Nanobody variants against iron-regulated protein A

Target, iron-regulated protein A (IrpA) of Synechococcus elongatus, possibly a single domain: LITNQTIQGFVDQVVVPSYVSVAAGATQLEQALQTYQQAPTAANLEAARQAWRVARDRWEQTECFAFGPADSEGFDGAMDTWPIDRQGLKTAAAQPVEQREDSRKGFHAIEELLFAATEPTLSDRQHLVILATDLTKQAQGLVTRWQQASDQPAYRSVLLSAGSTDSAYPTLNAAGTEIVQGLVDSLSEVASEKIGGPLETQEPDRFESFVSRNTLSDLRNNWTGAWNVYRGQRSDGVAAGSLQQRLQQQHPVIAQQLDQQFATARQALWAIPEPIETNLASPRGKVAVLTAQTAIAAVSDTLERQVLPLVQ

Starting nanobody: EVQLVESGGGLVQPGGSLRLSCAASGRTFSSYAMGWFRQAPGQEREFVALISRSGGSTDYSDSAKGRFTISRDNAKNTVYLQMNSLKPEDTGVYFCAAKRGYSYYPTSASYDYWGQGTQVTVSS

The two are predicted to dock like this:
């Protein structure tokens, strides 16, 4: 099922361009926050908030391939820990950011200071720049770890060497397992935790991006990231050698089921009324959220029960 | 499904140390973020420590910081909690917990799989 072309497309058409896009978004957020600090106008506040949403969109498309350096070297923790320590964040300004617990930095720390009040204070504006500078450093570091060798090989090279005796992936199927498991884990988490938690408890602040009302965008971007990995590219169409194309060739019934399940999940996610945080309480909102939960779980279940065995 | 079995609990004097282990069985242990929680009689389960799938990220409760260290060995399907400078208030049943995916949370509601617990008693 998995070929060298499959792995190369995954790395070069999806993973690396996605992390480059995140770093560009983080840089733009940092610049918008510097401008807001220097000139704290309503227009500059809105530009900073929008820059956060853009960077967040790009980041949320990377969830299903957060294995490797993102996890093992702490980038994901530094960038995306939630919940944050609100009390500790208030007192953390004296602590160098590189020494802070993950719960006092990253996207959600920025979110808290940028969105929780109608207008950030002077102290908040200074703190936001510190946090955004660190976020940019982390995002750029992740790109570097995928593209450049240092005391460790570039992670691109680790994946592209799958099947060699010196690779962390001793077979093509080992790399394929990691890719498919990433899809399963991301979509399962969307269904069971990101949607399921708030739905079960009926607590809107259980939504990850409650403070900014950005959770529905996060979920839609999680779907988009998984869809891009399945298709082997970020643009429209199906990449040659992609998981989707290989399944269409070798297991056409499974491929047809997955294609339909992805489409159904997309339709259900985009039918949820915005913002998800306030619409969860309405009967129409609950039905829409349950429909999306079920549809996303179905994608994850087919990947886990039918596709994962084919690469193991 | 992952099944979790804790060990290493016992009776220890204040100031002493214990190392808890949690052995996991089932597929794909490396797909799980892991946590340790504890429960004293009559209290709710309390977050102690968590560790990401590869071990690259850890977090601790305020009461555990500086005294406890969480670690994992994915080749052995095991997560550990090294507990030093133990105090009577550390007494309780310690549970290993697992959560699938890349996110990790310091709340018990976020974890899908739980061990049976191992008793830790800190007493003179």
């Amino acid at each position: 099922l998995i070929t060298n072309q499959t792995i190369q497309g995954f790395v070069d058409q999806v993973v690396v361009p996605s992390y480059v896009s995140v770093a560009a978004g983080a840089t733009q957020l940092e610049q918008a926050l510097q401008t807001y600090q220097q000139a704290p106008t309503a227009a500059n506040l809105e530009a900073a908030r929008q820059a956060w949403r853009v960077a967040r969109d790009r980041w949320e498309q990377t969830e299903c391939f957060a294995f490797g350096p993102a996890d093992s070297e702490g980038f994901d923790g530094a960038m995306d820990t939630w919940p944050i320590d609100r009390q500790g964040l208030k007192t953390a300004a004296a602590q160098p950011v590189e020494q802070r617990e993950d719960s006092r930095k990253g996207f959600h720390a920025i979110e808290e200071l940028l969105f929780a009040a109608t207008e950030p204070t002077l102290s908040d504006r200074q703190h936001l720049v510190i946090l955004a500078t660190d976020l940019t450093k982390q995002a750029q570091g992740l790109v570097t770890r995928w593209q450049q060798a240092s005391d460790q090989p570039a992670y691109r090279s680790v994946l592209l060497s799958a099947g060699s005796t010196d690779s962390a992936y001793p077979t093509l199927n080992a790399a394929g397992t990691e890719i498919v498991q990433g899809l399963v884990d991301s979509l399962s988490e969307v269904a069971s935790e990101k949607i399921g938690g708030p739905l079960e408890t009926q607590e809107p602040d259980r939504f990850e991006s409650f403070v900014s009302r950005n959770t529905l965008s996060d979920l839609r971007n999680n779907w988009t990231g998984a869809w891009n990995v399945y298709r082997g590219q970020r643009s429209d169409g199906v990449a040659a050698g992609s998981l989707q194309q290989r399944l269409q060739q070798q297991h056409p019934v499974i491929a047809q089921q997955l294609d339909q399940q992805f489409a159904t999940a997309r339709q259900a996610l985009w039918a949820i009324p915005e913002p998800i945080e306030t619409n969860l309480a309405s009967p129409r909102g609950k039905v829409a959220v349950l429909t999306a939960q079920t549809a996303i779980a179905a994608v994850s279940d087919t990947l886990e029960r039918q596709v994962l065995p084919l690469v193991q | 499904e992952v099944q979790l079995v804790e060990s290493g609990g016992g009776l220890v004097q204040p100031g002493g140390s214990l190392r808890l282990s949690c052995a996991a069985s089932g597929r794909t242990f490396s797909s799980y973020a892991m946590g340790w929680f504890r429960q004293a009689p009559g209290q709710e389960r309390e977050f102690v420590a968590l560790i990401s799938r590869s071990g690259g990220s850890t977090d601790y409760s305020d009461s555990a910081k500086g005294r406890f260290t969480i670690s994992r060995d994915n080749a052995k399907n095991t997560v550990y909690l090294q507990m030093n400078s133990l105090k009577p208030e550390d007494t309780g049943v310690y549970f290993c917990a697992a959560k699938r995916g890349y996110s990790y949370y310091p709340t018990s509601a976020s974890y899908d799989y739980w061990g049976q617990g191992t008793q830790v008693t800190v007493s003179s």

The site is largely helical and rich in acidic residues. In the binder's CDR3, K99 forms a salt bridge with target E189, and R100 with target D185 and E304. Binder Y102 lies against the target's E63 to F67 stretch, and binder Y105 against target W82, P83 and E193. In CDR2, S52 and S54 hydrogen-bond to target D71. Numbering is sequential along each chain and follows no antibody scheme.

All structures and binding changes here are computed predictions, not experimental observations. Each variant is built on and compared with the parent sequence, the best design up to that point. Replacements always refer to the binder.

The first variant is R27F+Y104W. R27, in CDR1, grazes target L308 and Q312, while Y104, in CDR3, brushes target G77, T81 and W82. Predicted affinity decreases sharply. The nanobody has no reliable placement, so contacts cannot explain the loss.

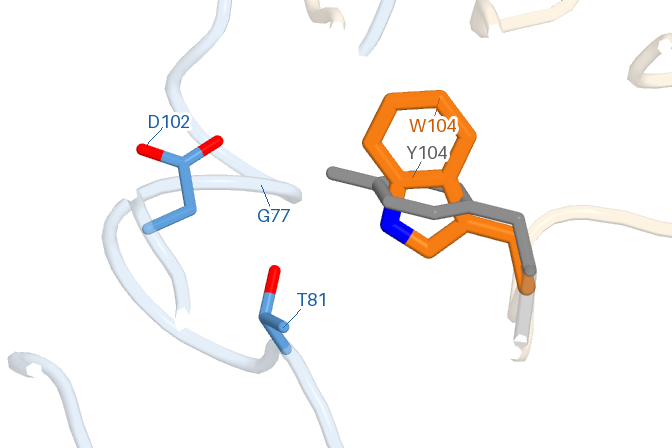
Y104W near target G77, T81 and D102, with the old side chain gray, the new one orange and target residues blue. These views use one predicted model apiece and draw its polar contacts as dashes; some don't hold up in repeat predictions, and the text doesn't count them.

In R27F+Y102W+S103K, the same CDR1 replacement accompanies two in CDR3. Y102 rests on target E63, C64, A66 and F67, and both its backbone and binder S103 hydrogen-bond to target E189. The calculation disfavors this variant. No dependable bound structure emerges, and the cause cannot be assigned to one replacement.

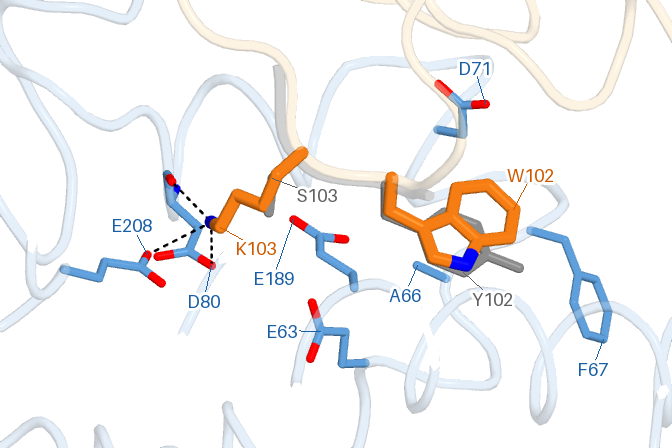
Y102W+S103K with target E63, A66, F67, D80 and E189.

R27F+S31Y+S103K leaves Y102 alone and instead replaces S31, a CDR1 residue hydrogen-bonded to target D185. Computed binding is essentially level, and the parent sequence stays. Y31 lies against target Q181, and K103 forms salt bridges with target E63, D80 and E208. These gains may be offset by the lysine's proximity to positive target R56 and K194, and by binder K99 losing its bridge to target E189.

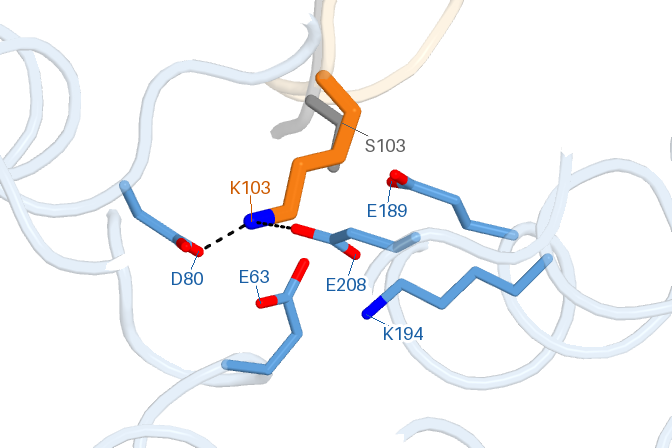
S103K among target E63, D80, E189, K194 and E208.

D59Y replaces a CDR2 aspartate that sits near the like-charged target E101. The modelled interface improves, and this becomes the parent sequence. Y59 rests against target T81 and hydrogen-bonds to it. The benefit probably comes from exchanging charge repulsion for a neutral ring that can both pack and bond.

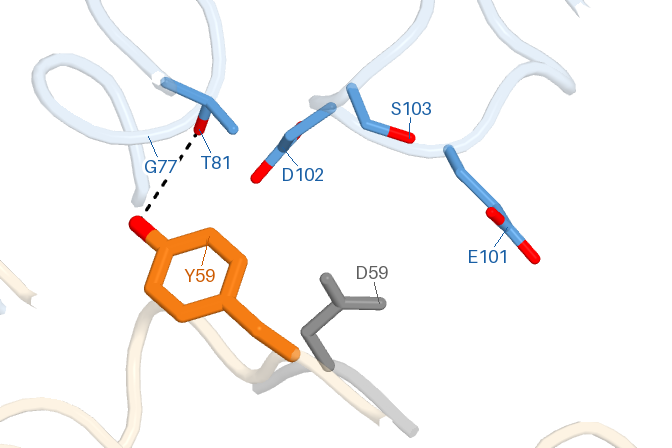
D59Y beside target T81, E101 and D102.

Next is R27F+Y59D+K99R. R27 has no persistent partner in this parent, Y59 holds target T81, and K99 pairs with target E189. The predicted effect is strongly negative. No convincing complex forms in the model. Undoing the favorable tyrosine plausibly contributes, but the arginine's share is unknown.

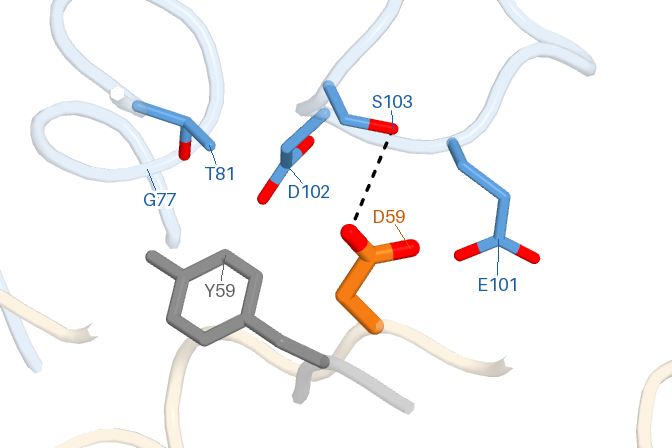
Y59D with target G77, T81 and E101.

G56S+Y104N alters two light contacts: G56, in CDR2, skims target D71, S72 and G74, and Y104 skims target D71, D76 and W82. Computed binding goes down. S56 bonds to the backbone of target D71, but binder S52 and S54 lose their hydrogen bonds to that residue, and N104 makes only glancing contacts. The serine may disturb a loop shape that glycine permits, although its effect is not isolated.

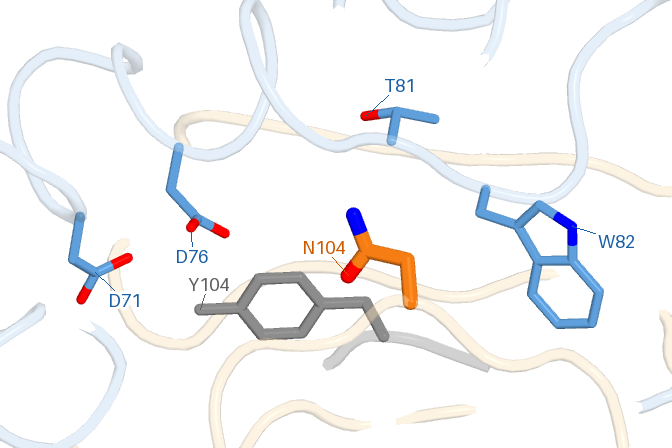
Y104N near target D71, D76, T81 and W82.

R27F+Y59D+S108P removes the tyrosine on target T81 and replaces R27 and the CDR3 residue S108, neither of which has a lasting target contact. The variant is heavily disfavored by the calculation. Its binding geometry is uncertain, leaving the loss of Y59 as a likely but perhaps partial explanation.

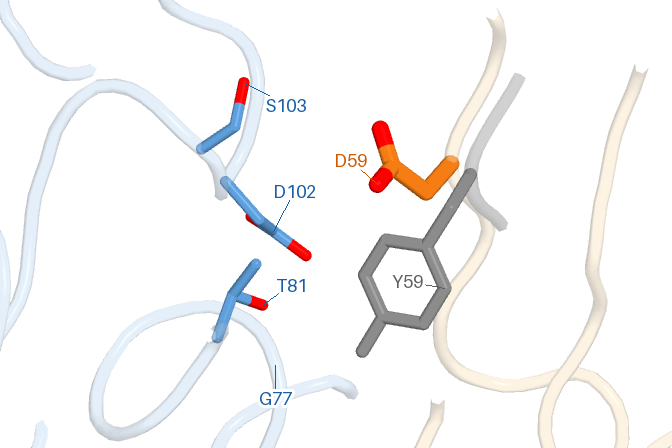
Y59D alongside target G77, T81, D102 and S103.

In S31Y+S103K+T107Y, only S103 starts with a regular partner, hydrogen-bonding to target E189; S31 and the CDR3 residue T107 have none in this parent. Predicted affinity increases greatly, and all three replacements are carried forward. K103 bridges to target D76 and D80, Y107 packs against target W82 and R206, and Y31 just reaches target T177. Binder Y105 also gains a hydrogen bond to target E189. Lysine suits the acidic cluster, and an aromatic ring suits the flat faces of tryptophan and arginine. S31Y+S103K gave no gain alongside R27F and D59, which hints at a role for Y107, but the differing backgrounds prevent sole credit.

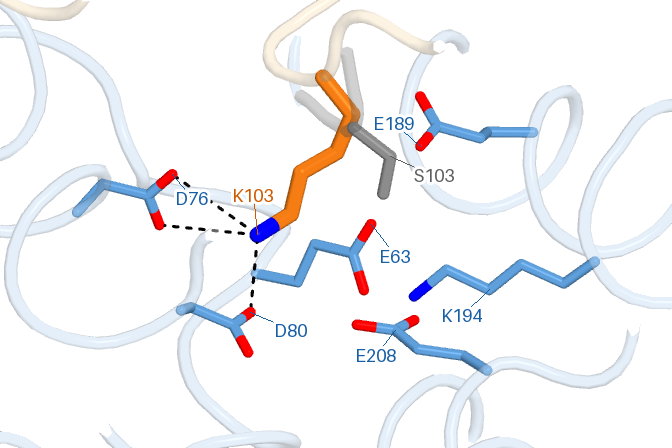
S103K among target D76, D80, E189 and E208.

R27F+Y59D+S108P is now applied to the new parent sequence. Here Y59 contacts target T81, P83 and S103 and bonds to the P83 backbone, while R27 and S108 remain unengaged. Computed binding hardly moves, and the parent is retained. D59 sits near target E101 again, and F27 and P108 find no partner, but binder Y31 and R100 pick up target Q181. The remodelled CDR3 may make the interface less dependent on Y59.

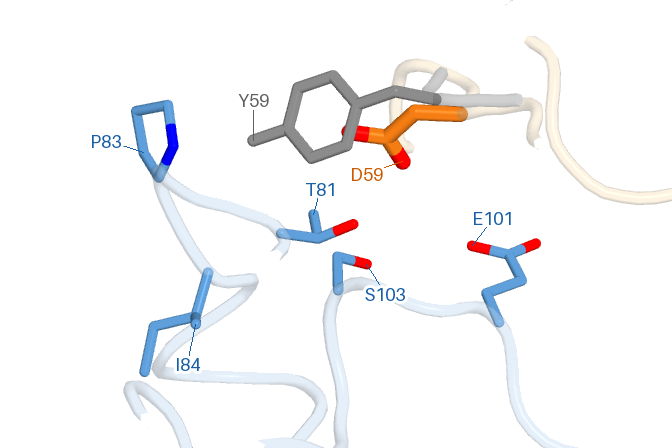
Y59D near target T81, P83, E101 and S103.

G101R+K103Y replaces a CDR3 glycine that grazes target D185 and the lysine paired with target D76 and D80. The modelled interface deteriorates badly. R101 forms salt bridges with target E63 and E189, and Y103 meets target W82, E193 and nearby residues, but the nanobody shifts. Binder K99 loses its bridge to target E189, and binder Y102 leaves target A66. Crowding at position 101, loss of the lysine's charge, or both could be responsible.

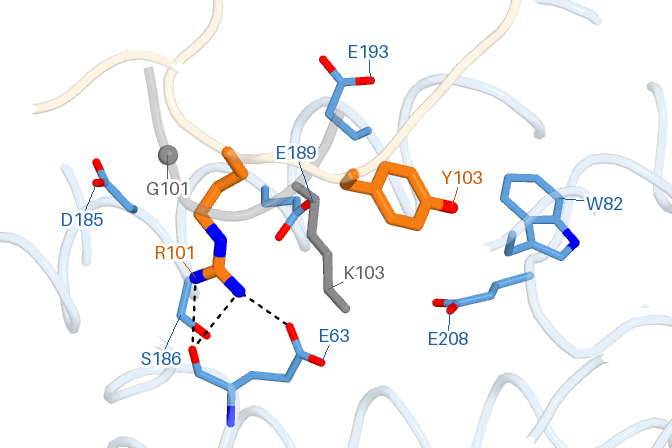
G101R+K103Y with target E63, W82, D185, E189 and E193.

R53H+Y59W+S110W affects a CDR2 salt bridge from R53 to target E178, the Y59 contacts around target P83, and a CDR3 hydrogen bond from S110 to target E193. Computed binding goes down steeply. H53 only brushes target D71, W59 engages target T81, and W110 covers target W82, E193, G197 and P198. Binder K99 and K103 lose their bridges to target E189 and D76, respectively. The added aromatic surface apparently cannot repay the lost charge pairing.

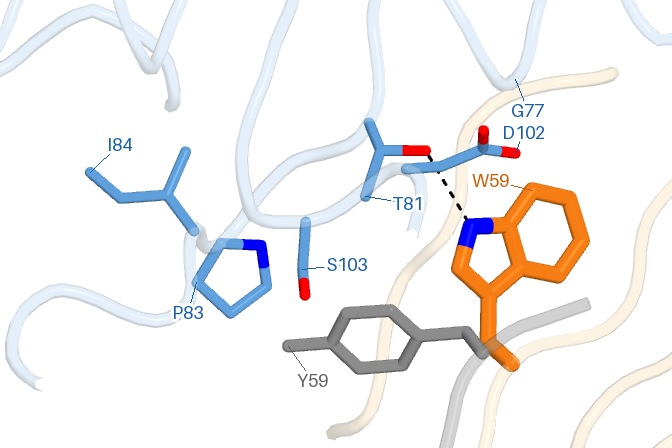
Y59W beside target T81, P83 and S103.

R27F+Y59D+Y104W+S108P changes the unengaged R27 and S108, the Y59 lying on target T81, P83 and S103, and Y104, which lightly touches target T81 and W82. The predicted effect is slightly positive, and this becomes the parent sequence. W104 settles against target G77, binder Y31 gains target Q181, and D59 keeps only faint contacts. Y104W alone separates this variant from the neutral R27F+Y59D+S108P, suggesting a small benefit from a larger ring reaching the surface that glycine leaves open. Context seems to matter, since R27F+Y104W was strongly disfavored in the starting nanobody.

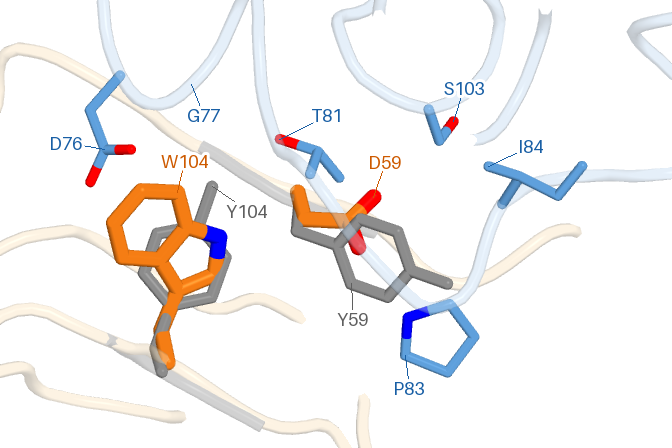
Y59D+Y104W near target G77, T81, P83 and S103.

Y31W+W104Y+Y107W exchanges aromatic residues: Y31 on target Q181, W104 on target G77, and Y107 on target W82 and R206. Predicted affinity is about the same, so nothing is carried forward. W31 adds target E178 and W107 adds target P83, while Y104 gives up target G77. Small gains and losses may cancel.

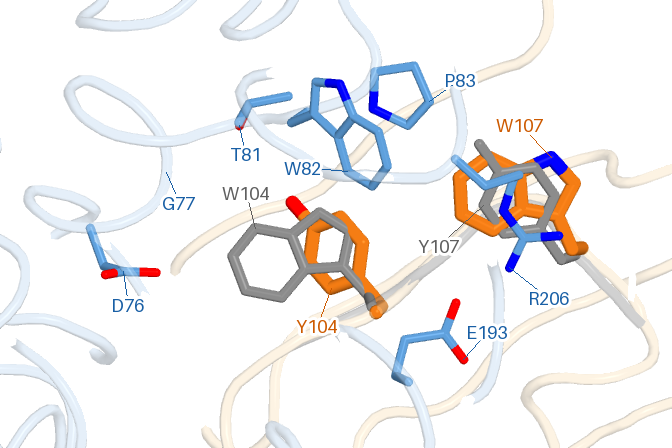
W104Y+Y107W with target G77, W82, P83 and R206.

Y31W+W104Y replaces the same rings on target Q181 and G77 but keeps Y107. The calculation shows no clear preference, and the parent stays. W31 spreads across target T177, E178 and Q181, and Y104 only skims target T81 and W82. Comparison with the preceding variant suggests that tyrosine and tryptophan serve similarly at binder position 107.

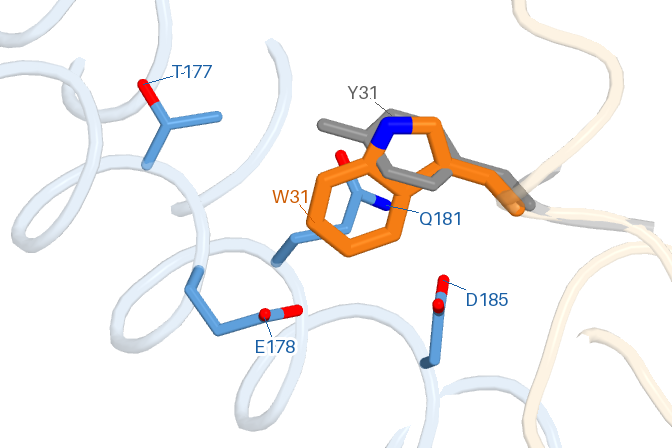
Y31W beside target T177, E178, Q181 and D185.

The best design carries R27F+S31Y+S103K+Y104W+T107Y+S108P. Its interface is modelled with confidence, and its predicted binding is far better than that of the start.

Final sequence: EVQLVESGGGLVQPGGSLRLSCAASGFTFSYYAMGWFRQAPGQEREFVALISRSGGSTDYSDSAKGRFTISRDNAKNTVYLQMNSLKPEDTGVYFCAAKRGYKWYPYPASYDYWGQGTQVTVSS

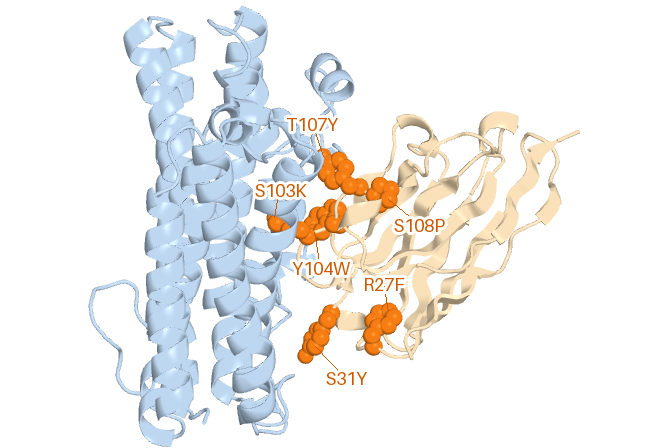
The final complex, with the target pale blue, the binder pale orange and side chains that differ from the start as orange spheres.

The predictions favor a CDR3 that combines positive charges with aromatic rings. Binder K99, R100 and K103 pair with target E189, D185/E304 and D76/D80, respectively. Binder Y102 covers the target loop around A66 and F67, while binder Y105 and an aromatic residue at 107 lie against target W82. Small hydroxyl side chains at binder 52, 54 and 110 bond to target D71 or E193, and binder R53 pairs with target E178.

Either tyrosine or tryptophan is accommodated at binder 31, and W104 offers at most a slight edge. Y59 helps the starting binder but appears dispensable once CDR3 is remodelled, and F27 and P108 show no benefit of their own. The calculations disfavor combinations that replace binder G56 or G101, disrupt the hydrogen bonds to target D71, or trade salt bridges for bulk.